# Tuning a nanobody against a Fido domain protein

The target is a Fido domain-containing protein from Bacteria candidate phyla.

Target sequence: MQFITVDEVKRVAFVLAQKQLVGDEPIPSFESRYAGKLENCLAQSAVTYAKRSLYPTLIDKASIIFYLMIKNHPFLNGNKRIAVTSLMLLMYKNNHWLKVDPRNFYEFAVWIASSPAKLQKEVVEAIKSFIKIHLIKRT

Starting nanobody, numbered straight along the chain: QVQLVESGGGLVQPGGSLRLSCAASRSPFYDSLVGWYRQAPGKERESVASHDSSGGANYADSVKGRFTISRDNAKNTVYLQMNSLKPEDTAVYYCTTFDVRSATLSWGQGTQVTVSS

Structure prediction before any mutation:
């Protein structure tokens, strides 16, 4: 299993999100982000309790990273777009792809952003389901 | 694919009541996250009320005690009873479902609620 790093987000996911601007809000520079927040979002996927991973599978890790990048706002703007491109990069690095209409994918991110924080468990399970249904293996 | 149709919006005076309805095609709501969201002019969309897949109800703090989410599974319909309405409740109200089995998110087109004298 390969992980996604802050540098990979900067060099790939963030750049792709800037290019995929859907017309209203530009994404400020990577250096303008809130210090430490992206690092914390990525680190949560490796958390253990009683020597067991809380997020043992690729889909588990991807789901919590995607949720946190949307809800915890590591960037001044573009958090939904950067979360989408980061999820695609993580799947790509692990020989997978998500086959989903980009508009439906972004609308899903909008739904997550507006969801109640106290439903985190239910929303993370929805993200797992979304990934499972759309996941395809790259040859 | 679920289609959602909201109704019951309108103009009402402060302190009044409205009941919003959201009719869904084809699916019972048993395996779905169902919710009501609203968007006021110039604001981001926010959750108002939701059911989890086990039927537990959750509310935004701003509407607790005034709004009640309910469902009629035989009619595939979700309701939002809105009492003691305030001007700050003015928004477009949307219903949503997320079907866990198909991983399909559906939004309605929205119904306008306006609270003013």
């Amino acid at each position: 299993m390969q992980f996604i790093t802050v540098d990979e987000v900067k060099r790939v996911a963030f750049v792709l999100a800037q290019k995929q601007l859907v017309g209203d809000e530009p994404i400020p520079s990577f250096e303008s982000r809130y210090a430490g927040k992206l690092e914390n979002c990525l680190a949560q996927s490796a958390v253990t309790y009683a020597k067991r991973s809380l997020y043992p599978t690729l889909i588990d890790k991807a789901s919590i990273i995607f949720y946190l990048m949307i809800k915890n706002h590591p960037f001044l703007n573009g958090n939904k777009r950067i979360a989408v491109t980061s999820l695609m990069l993580l799947m790509y690095k692990n020989n997978h792809w998500l086959k989903v209409d980009p508009r439906n994918f972004y609308e899903f991110a909008v739904w997550i952003a507006s969801s109640p924080a106290k439903l985190q468990k239910e929303v993370v399970e929805a993200i797992k389901s979304f990934i499972k249904i759309h996941l395809i293996k790259r040859t | 694919q679920v289609q959602l149709v909201e109704s019951g919006g309108g103009l009402v005076q402060p302190g009044g009541s409205l009941r919003l309805s959201c009719a869904a095609s084809r699916s019972p709501f048993y395996d779905s996250l169902v919710g009501w969201y609203r968007q006021a002019p110039g604001k981001e969309r926010e959750s108002v009320a939701s059911h989890d897949s086990s039927g537990g109800a959750n509310y935004a703090d701003s509407v607790k005690g005034r709004f009640t989410i309910s469902r009629d599974n035989a009619k595939n319909t979700v309701y939002l009873q809105m009492n003691s309405l305030k001007p700050e409740d003015t928004a477009v109200y949307y219903c949503t479902t997320f079907d866990v089995r198909s991983a399909t998110l559906s939004w309605g087109q929205g119904t306008q609620v306006t609270v003013s004298s």

Every structure and outcome here comes from comparing computed models, and none is a measurement.

## Round 1: Val100Tyr and Arg101Lys

Problem: In the binder's CDR3 loop, Val100 makes a backbone hydrogen bond to target Ser129, and Arg101 grazes target Ile133. Do Val100Tyr and Arg101Lys give better predicted affinity than the starting design has?

Solution: Yes, far better, and this variant becomes the running best. Tyr100 keeps the backbone bond, lies against the target's Glu125 and Ala126, and hydrogen-bonds to the backbone of its Glu122. Lys101 stays peripheral. The mutations come together, but the contacts suggest that tyrosine helps by reaching along the helix farther than valine can.

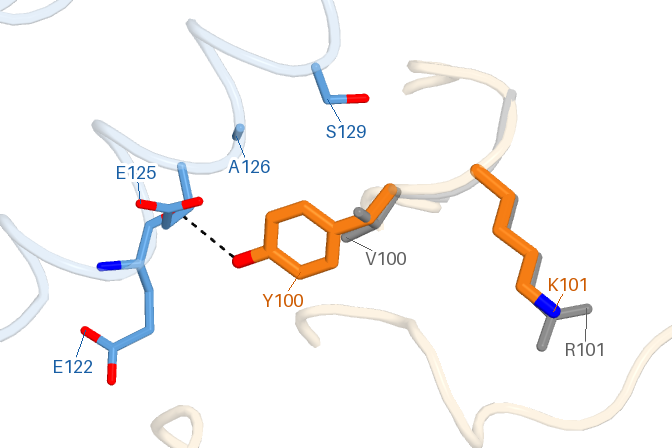
Val100Tyr and Arg101Lys, with old side chains in gray, new ones in orange, and target Glu122, Glu125, Ala126 and Ser129 in blue. Each close-up shows one of several predicted models, with close polar atoms joined by dashes; some don't hold up in repeat predictions, and the text doesn't count them.

## Round 2: Ser53Arg and Leu105Thr

Problem: Binder Ser53, in CDR2, has no lasting target contact, while Leu105, in CDR3, rests on target Trp111. What happens to predicted affinity with Ser53Arg and Leu105Thr?

Solution: It falls, so both are dropped. Arg53 finds no steady partner, and Thr105 touches target Phe108 and Trp111. A small polar side chain may suit this aromatic patch less well than leucine, though the arginine could share the blame.

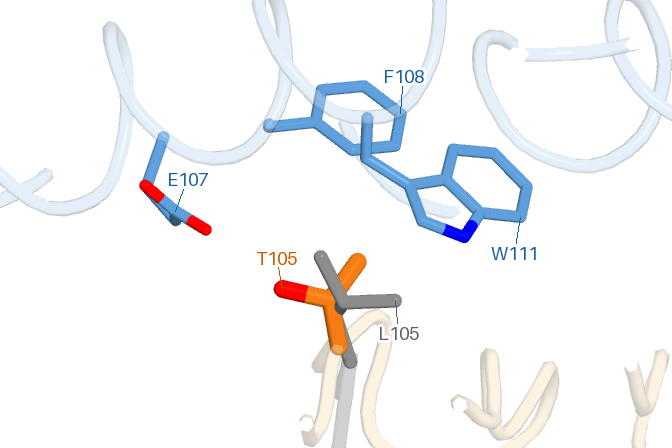
Leu105Thr beside target Glu107, Phe108 and Trp111.

## Round 3: Ala103Tyr and Leu105Phe

Problem: The binder's CDR3 sets Ala103 against target Ser129, Phe130 and Ile133, and Leu105 against target Trp111. Would Ala103Tyr with Leu105Phe hurt the predicted grip?

Solution: Yes, binding is expected to weaken sharply, and the running best stands. The variant cannot be placed reliably on the target, so its contacts are unknown. Two added rings may crowd a close fit.

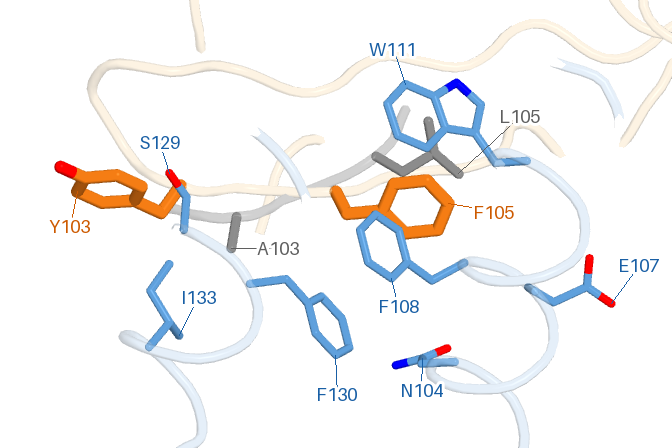
Ala103Tyr and Leu105Phe near target Phe108, Trp111, Phe130 and Ile133.

## Round 4: Tyr100Thr and Ser102Leu

Problem: Binder Tyr100 spans target Glu122, Glu125, Ala126 and Ser129, while Ser102 only brushes target Ile133. Do Tyr100Thr and Ser102Leu improve on the running best's modelled affinity?

Solution: No, it is far poorer, and neither is kept. Thr100 has just a faint contact with Ser129, and Leu102 gains no real hold on Ile133. Losing tyrosine's ring and hydrogen bonds is the likely cost.

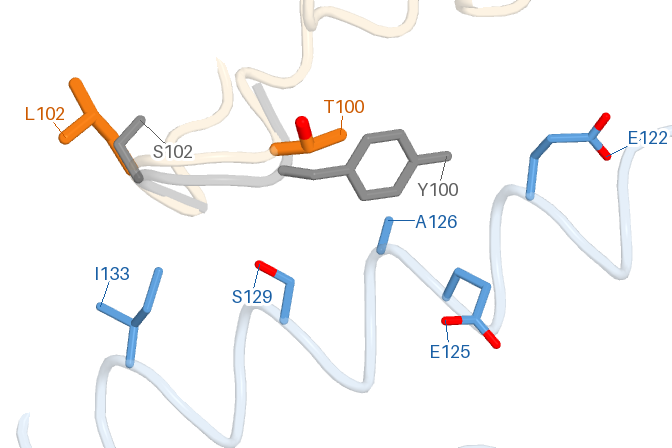
Tyr100Thr and Ser102Leu with target Glu122, Glu125, Ala126, Ser129 and Ile133.

## Round 5: Thr96Tyr and Ala103Val

Problem: At the base of the binder's CDR3, Thr96 skims target Trp111, and Ala103 nestles against target Ser129, Phe130 and Ile133. How does computed affinity respond to Thr96Tyr and Ala103Val?

Solution: It falls steeply, and the pair is discarded. No dependable binding arrangement emerges. Both mutations add bulk, and either might push the loop out of place.

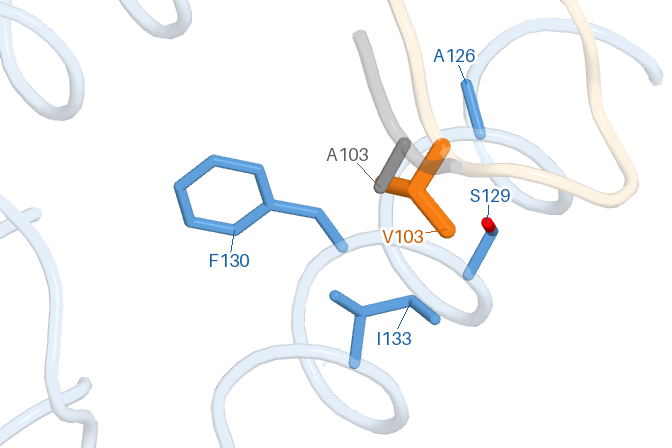
Ala103Val laid onto the earlier design's pose, near target Ala126, Ser129, Phe130 and Ile133.

## Round 6: Asn58Asp and Ser102Thr

Problem: Binder Asn58, in CDR2, leans on target Lys118, and Ser102 lightly touches target Ile133. Would Asn58Asp and Ser102Thr loosen the predicted grip?

Solution: No, they are predicted to improve it, and both carry forward. Asp58 forms a salt bridge with Lys118, as does binder Asp61. The binder's Leu105 and Trp107 also reach target Glu107. Since Thr102 remains marginal, placing an acid beside the lysine is the more plausible cause, though it is not tested alone.

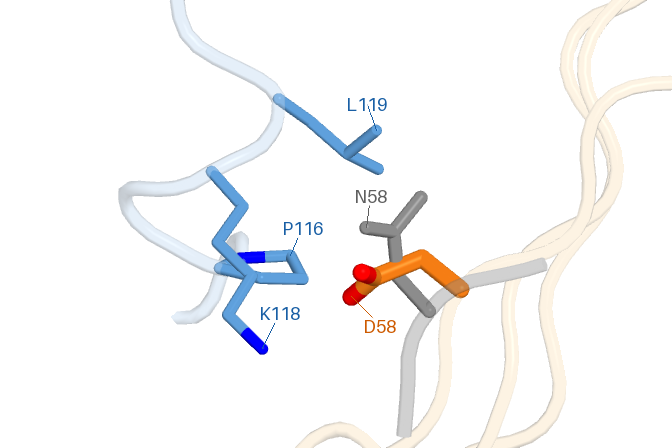
Asn58Asp beside target Pro116, Lys118 and Leu119.

## Round 7: Leu33Ile and Tyr100Phe

Problem: Binder Leu33, in CDR1, contacts target Trp111. Tyr100 covers target Glu125 and Ala126 and bonds to the Glu122 backbone and Ser129. Do Leu33Ile and Tyr100Phe give better predicted affinity than the running best has?

Solution: No, far poorer, so the running best is unchanged. Ile33 touches Trp111 and Glu122. Phe100 preserves the ring contacts and the Ser129 bond but has no hydroxyl for Glu122, and several contacts elsewhere fade. That hydroxyl may be an important anchor, although isoleucine's branched shape could also cost something.

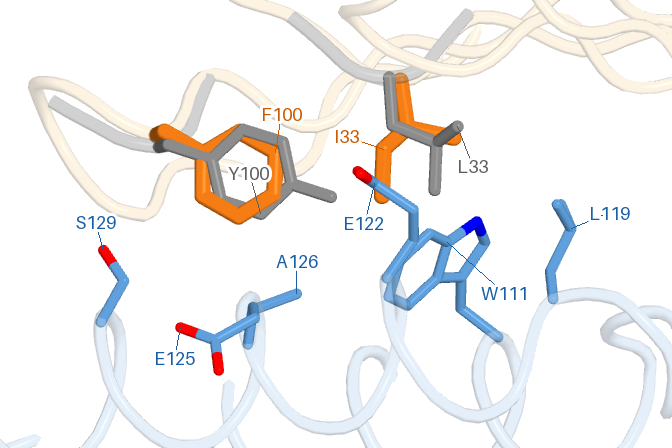
Tyr100Phe and Leu33Ile with target Trp111, Glu122, Glu125, Ala126 and Ser129.

## Round 8: Phe98Glu and Tyr100Phe

Problem: In CDR3, binder Phe98 sits among target Phe108, Trp111, Ala126 and Ser129, and Tyr100 reaches the target's Glu122 backbone. What happens to modelled affinity when Phe98Glu and Tyr100Phe are introduced?

Solution: It drops heavily, and both are set aside. The model settles on no trustworthy complex. Burying a charge in a largely hydrophobic pocket is probably costly, and the tyrosine hydroxyl is gone too.

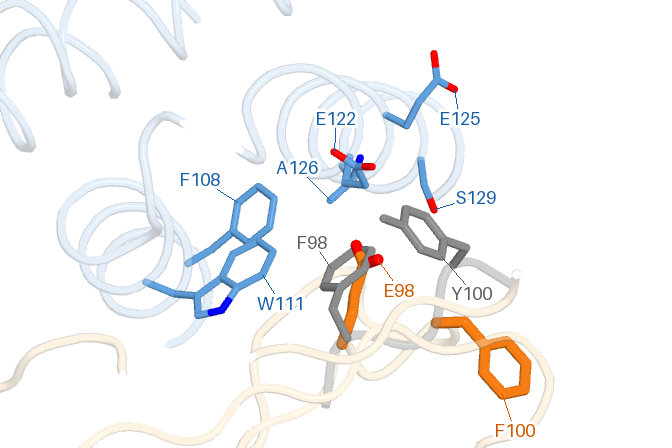
Phe98Glu and Tyr100Phe laid onto the earlier design's pose, near target Phe108, Trp111, Glu122 and Ala126.

## Round 9: Asp52Thr

Problem: Binder Asp52, in CDR2, lies close to target Glu122, another negative charge. Would Asp52Thr hurt the computed grip?

Solution: No, predicted binding improves, making this the running best. Thr52 rests against Glu122, and binder Asp58 gains contact with target Leu119, though Asp61 loses its salt bridge. This lone mutation earns the credit, most likely by removing repulsion while keeping a similar size.

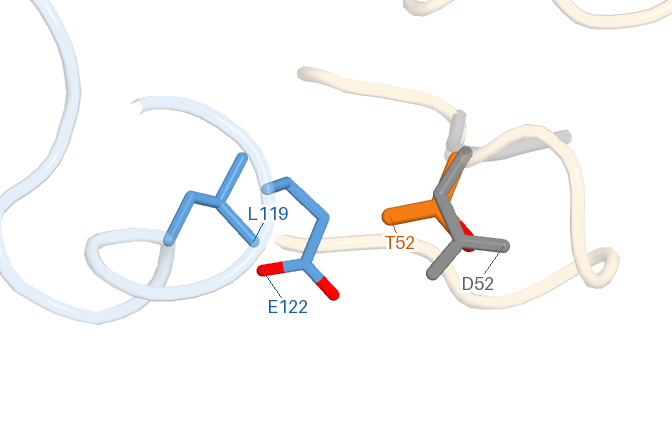
Asp52Thr next to target Leu119 and Glu122.

## Round 10: Phe98Met

Problem: Binder Phe98 occupies the pocket lined by target Phe108, Trp111, Ala126 and Ser129. Does Phe98Met give better expected affinity than the running best has?

Solution: No, poorer, and phenylalanine stays. Met98 keeps the other contacts but loses Ser129. A flexible chain probably fills this aromatic pocket less well than a flat, rigid ring.

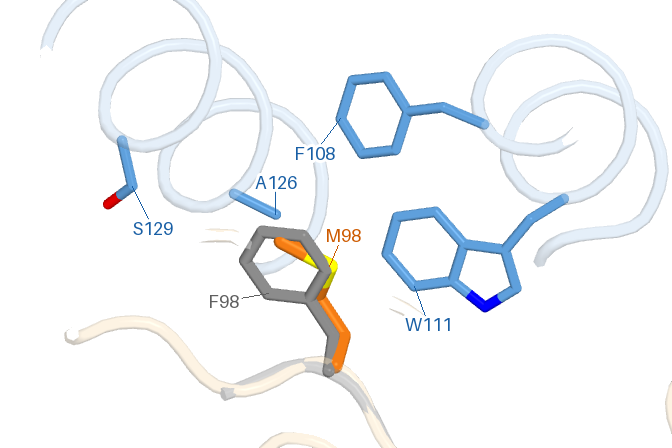
Phe98Met among target Phe108, Trp111, Ala126 and Ser129.

## Round 11: Ser50Val and Leu105Tyr

Problem: Binder Ser50, in CDR2, grazes target Pro116 and Leu119, and Leu105 lies on target Trp111. What do Ser50Val and Leu105Tyr do to predicted affinity?

Solution: It falls a long way, and neither is retained. Val50 presses closer to Pro116 and Leu119. Tyr105 leaves Trp111 for target Glu107 and Phe108, hydrogen-bonding to the target backbone at Asn104 and Phe108. These gains do not explain the loss, though giving up the tryptophan might.

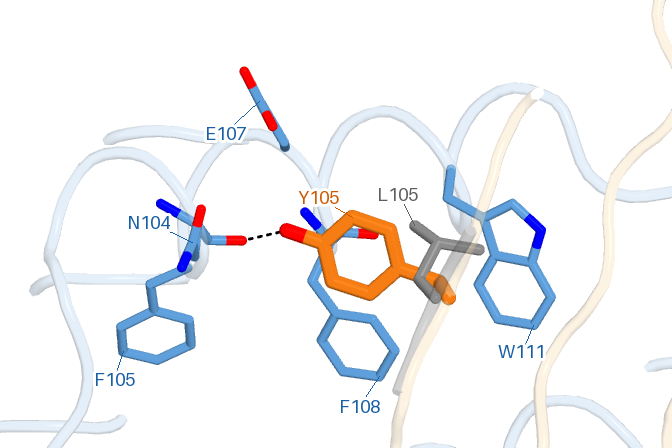
Leu105Tyr with target Asn104, Glu107, Phe108 and Trp111.

## Round 12: Phe98Tyr and Thr102Asn

Problem: Binder Phe98 meets target Phe108, Trp111, Ala126 and Ser129, while Thr102 is at the fringe by target Ile133. Would Phe98Tyr and Thr102Asn weaken the modelled grip?

Solution: No, predicted binding holds about steady, so the running best keeps its place. Tyr98 stays in the pocket and adds hydrogen bonds to Ser129 and the backbone of target Ala126 and Phe130. Asn102 remains peripheral. The new bonds may only repay the cost of taking a hydroxyl out of water.

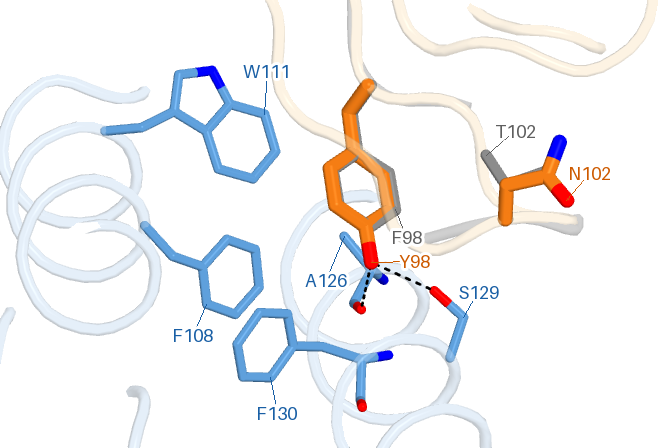
Phe98Tyr and Thr102Asn with target Phe108, Trp111, Ala126, Ser129 and Phe130.

## Round 13: Leu33Val and Thr52His

Problem: Binder Leu33 touches target Trp111, and Thr52 touches target Glu122. Do Leu33Val and Thr52His give better computed affinity than the running best has?

Solution: No, far poorer, and both are dropped. The placement is too uncertain to reveal contacts. Valine may fall short of Trp111, or histidine may crowd Glu122.

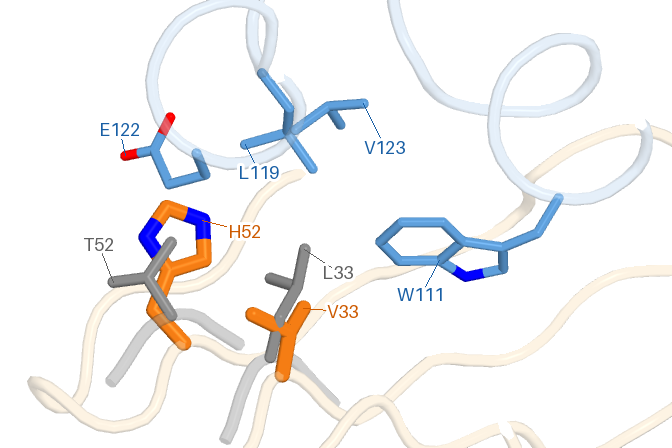
Thr52His and Leu33Val near target Trp111, Leu119, Glu122 and Val123.

## Round 14: Leu33Ile and Tyr100Val

Problem: Binder Leu33 adjoins target Trp111, and Tyr100 stretches from target Ser129 across Ala126 and Glu125 to Glu122. Where does predicted affinity go with Leu33Ile and Tyr100Val?

Solution: It falls sharply, leaving the running best intact. Ile33 again touches Trp111 and Glu122, while Val100 keeps only the backbone bond to Ser129. Reverting to valine gives up the contacts gained in round 1, which probably accounts for much of the loss.

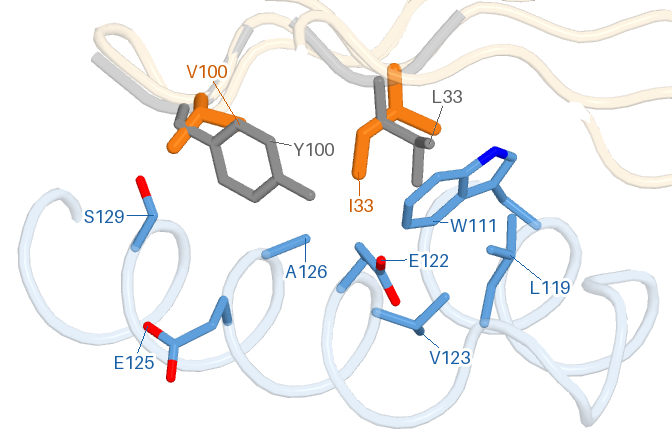
Tyr100Val and Leu33Ile with target Trp111, Glu122, Glu125, Ala126 and Ser129.

## Round 15: Tyr100Lys and Leu105Ile

Problem: Binder Tyr100 lies by the target's acidic Glu122 and Glu125, and Leu105 by its Trp111. Would Tyr100Lys and Leu105Ile hurt the expected grip?

Solution: Yes, predicted binding weakens greatly, and neither carries forward. Lys100 pairs with neither glutamate and merely brushes target Ser129 and Ile133. Ile105 contacts target Phe108 and Trp111. A nearby opposite charge seems a poor substitute for a well-seated ring, though isoleucine may contribute to the loss.

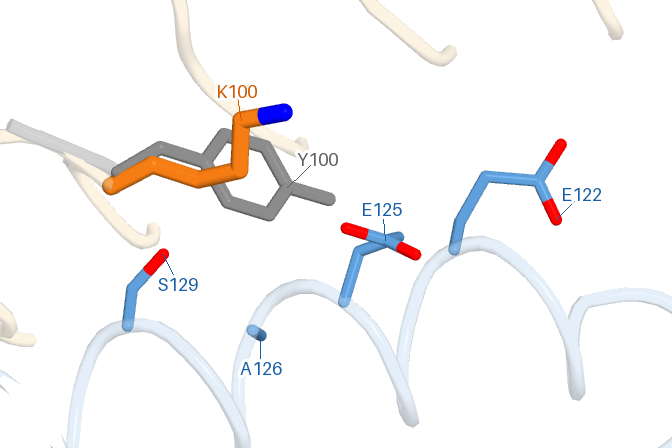
Tyr100Lys near target Glu122, Glu125, Ala126 and Ser129.

## Round 16: Thr96Ala and Tyr100Ile

Problem: Binder Thr96 has slight contact with target Trp111, and Tyr100 engages target Glu122, Glu125, Ala126 and Ser129. Do Thr96Ala and Tyr100Ile beat the running best on modelled affinity?

Solution: No, it is far poorer, and the pair is discarded. Ala96 still just skims Trp111. Ile100 keeps Ala126 and the Ser129 bond but loses both glutamates, suggesting that hydrophobic bulk cannot replace tyrosine's reach and hydroxyl.

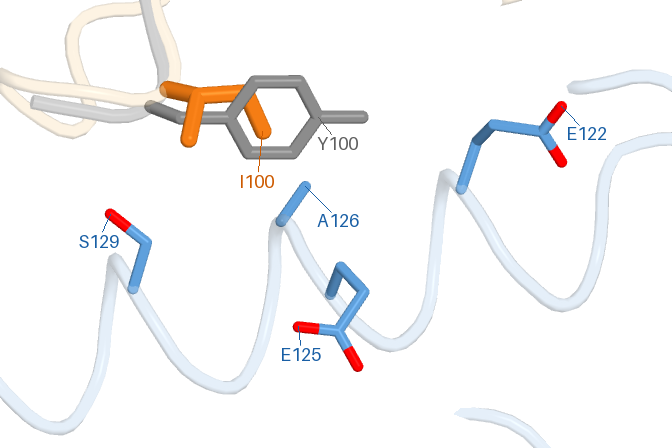
Tyr100Ile beside target Glu122, Glu125, Ala126 and Ser129.

## Round 17: Ala103Phe

Problem: Binder Ala103 fits against target Phe130 and Ile133. What happens to predicted affinity when Ala103Phe is introduced?

Solution: It plunges, and alanine stays. As with tyrosine and valine here, no convincing bound structure appears. This time the mutation acts alone, which supports the idea that the site has room only for a very small side chain.

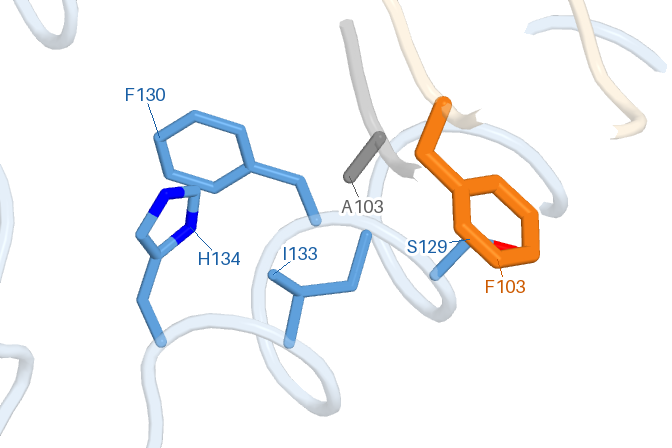
Ala103Phe by target Ser129, Phe130, Ile133 and His134.

## Round 18: Leu105Phe

Problem: Binder Leu105 rests on target Trp111. Would Leu105Phe hurt the computed grip?

Solution: Yes, predicted binding is much weaker, so leucine stays. Phe105 touches both Trp111 and target Phe108, so the contacts do not explain the loss. Every replacement tried here reaches Phe108 without a better result, hinting that leucine's particular shape matters more than extra contact.

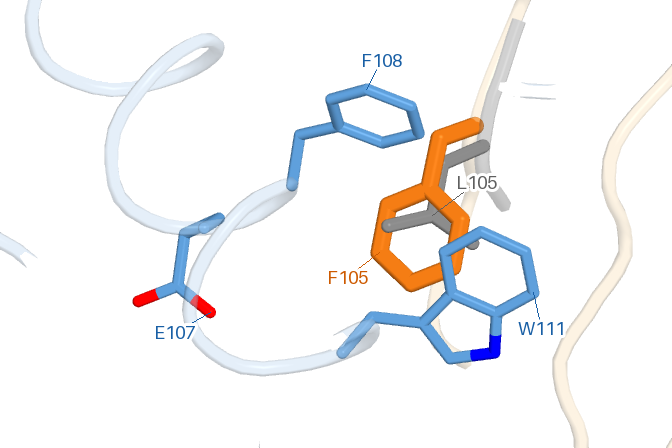
Leu105Phe beside target Glu107, Phe108 and Trp111.

## The best design

The round 9 variant is best overall, carrying Asp52Thr, Asn58Asp, Val100Tyr, Arg101Lys and Ser102Thr. Its interface is modelled with confidence, and it is predicted to bind far better than the starting design.

Final sequence: QVQLVESGGGLVQPGGSLRLSCAASRSPFYDSLVGWYRQAPGKERESVASHTSSGGADYADSVKGRFTISRDNAKNTVYLQMNSLKPEDTAVYYCTTFDYKTATLSWGQGTQVTVSS

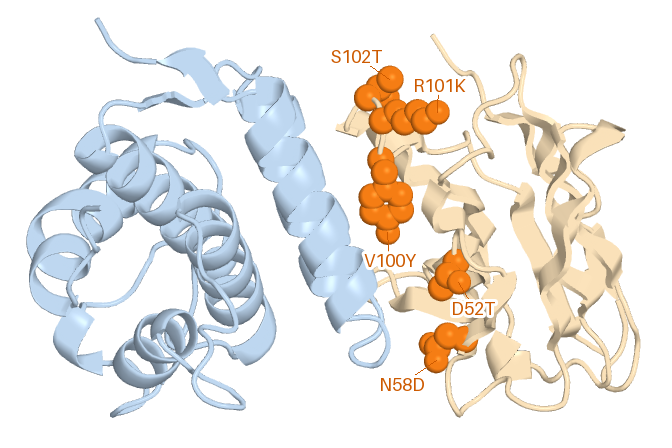
The whole final complex, with the target pale blue, the binder pale orange, and side chains that differ from the start as orange spheres.

## What this target wants

The predictions favor a binder whose CDR3 fits closely against the target's helices. Position 100 does best with tyrosine, whose ring covers target Glu125 and Ala126 while its hydroxyl reaches the Glu122 backbone. Position 98 prefers an aromatic ring among target Phe108, Trp111 and Ala126, with phenylalanine and tyrosine faring about equally. Position 103 needs to stay small against target Phe130 and Ile133. Leucine is favored at binder positions 105 and 33, both on target Trp111, although 33 is never changed alone.

In CDR2, the models favor a small neutral residue at 52, facing target Glu122. An acid at 58 probably suits target Lys118, though the final model shows contact there without a steady salt bridge. Binder positions 101 and 102 make little contact.

The predictions argue against a negative charge beside target Glu122 or in the aromatic pocket, bulk at binder position 103, a ring at 105, and any of the tested replacements for Tyr100.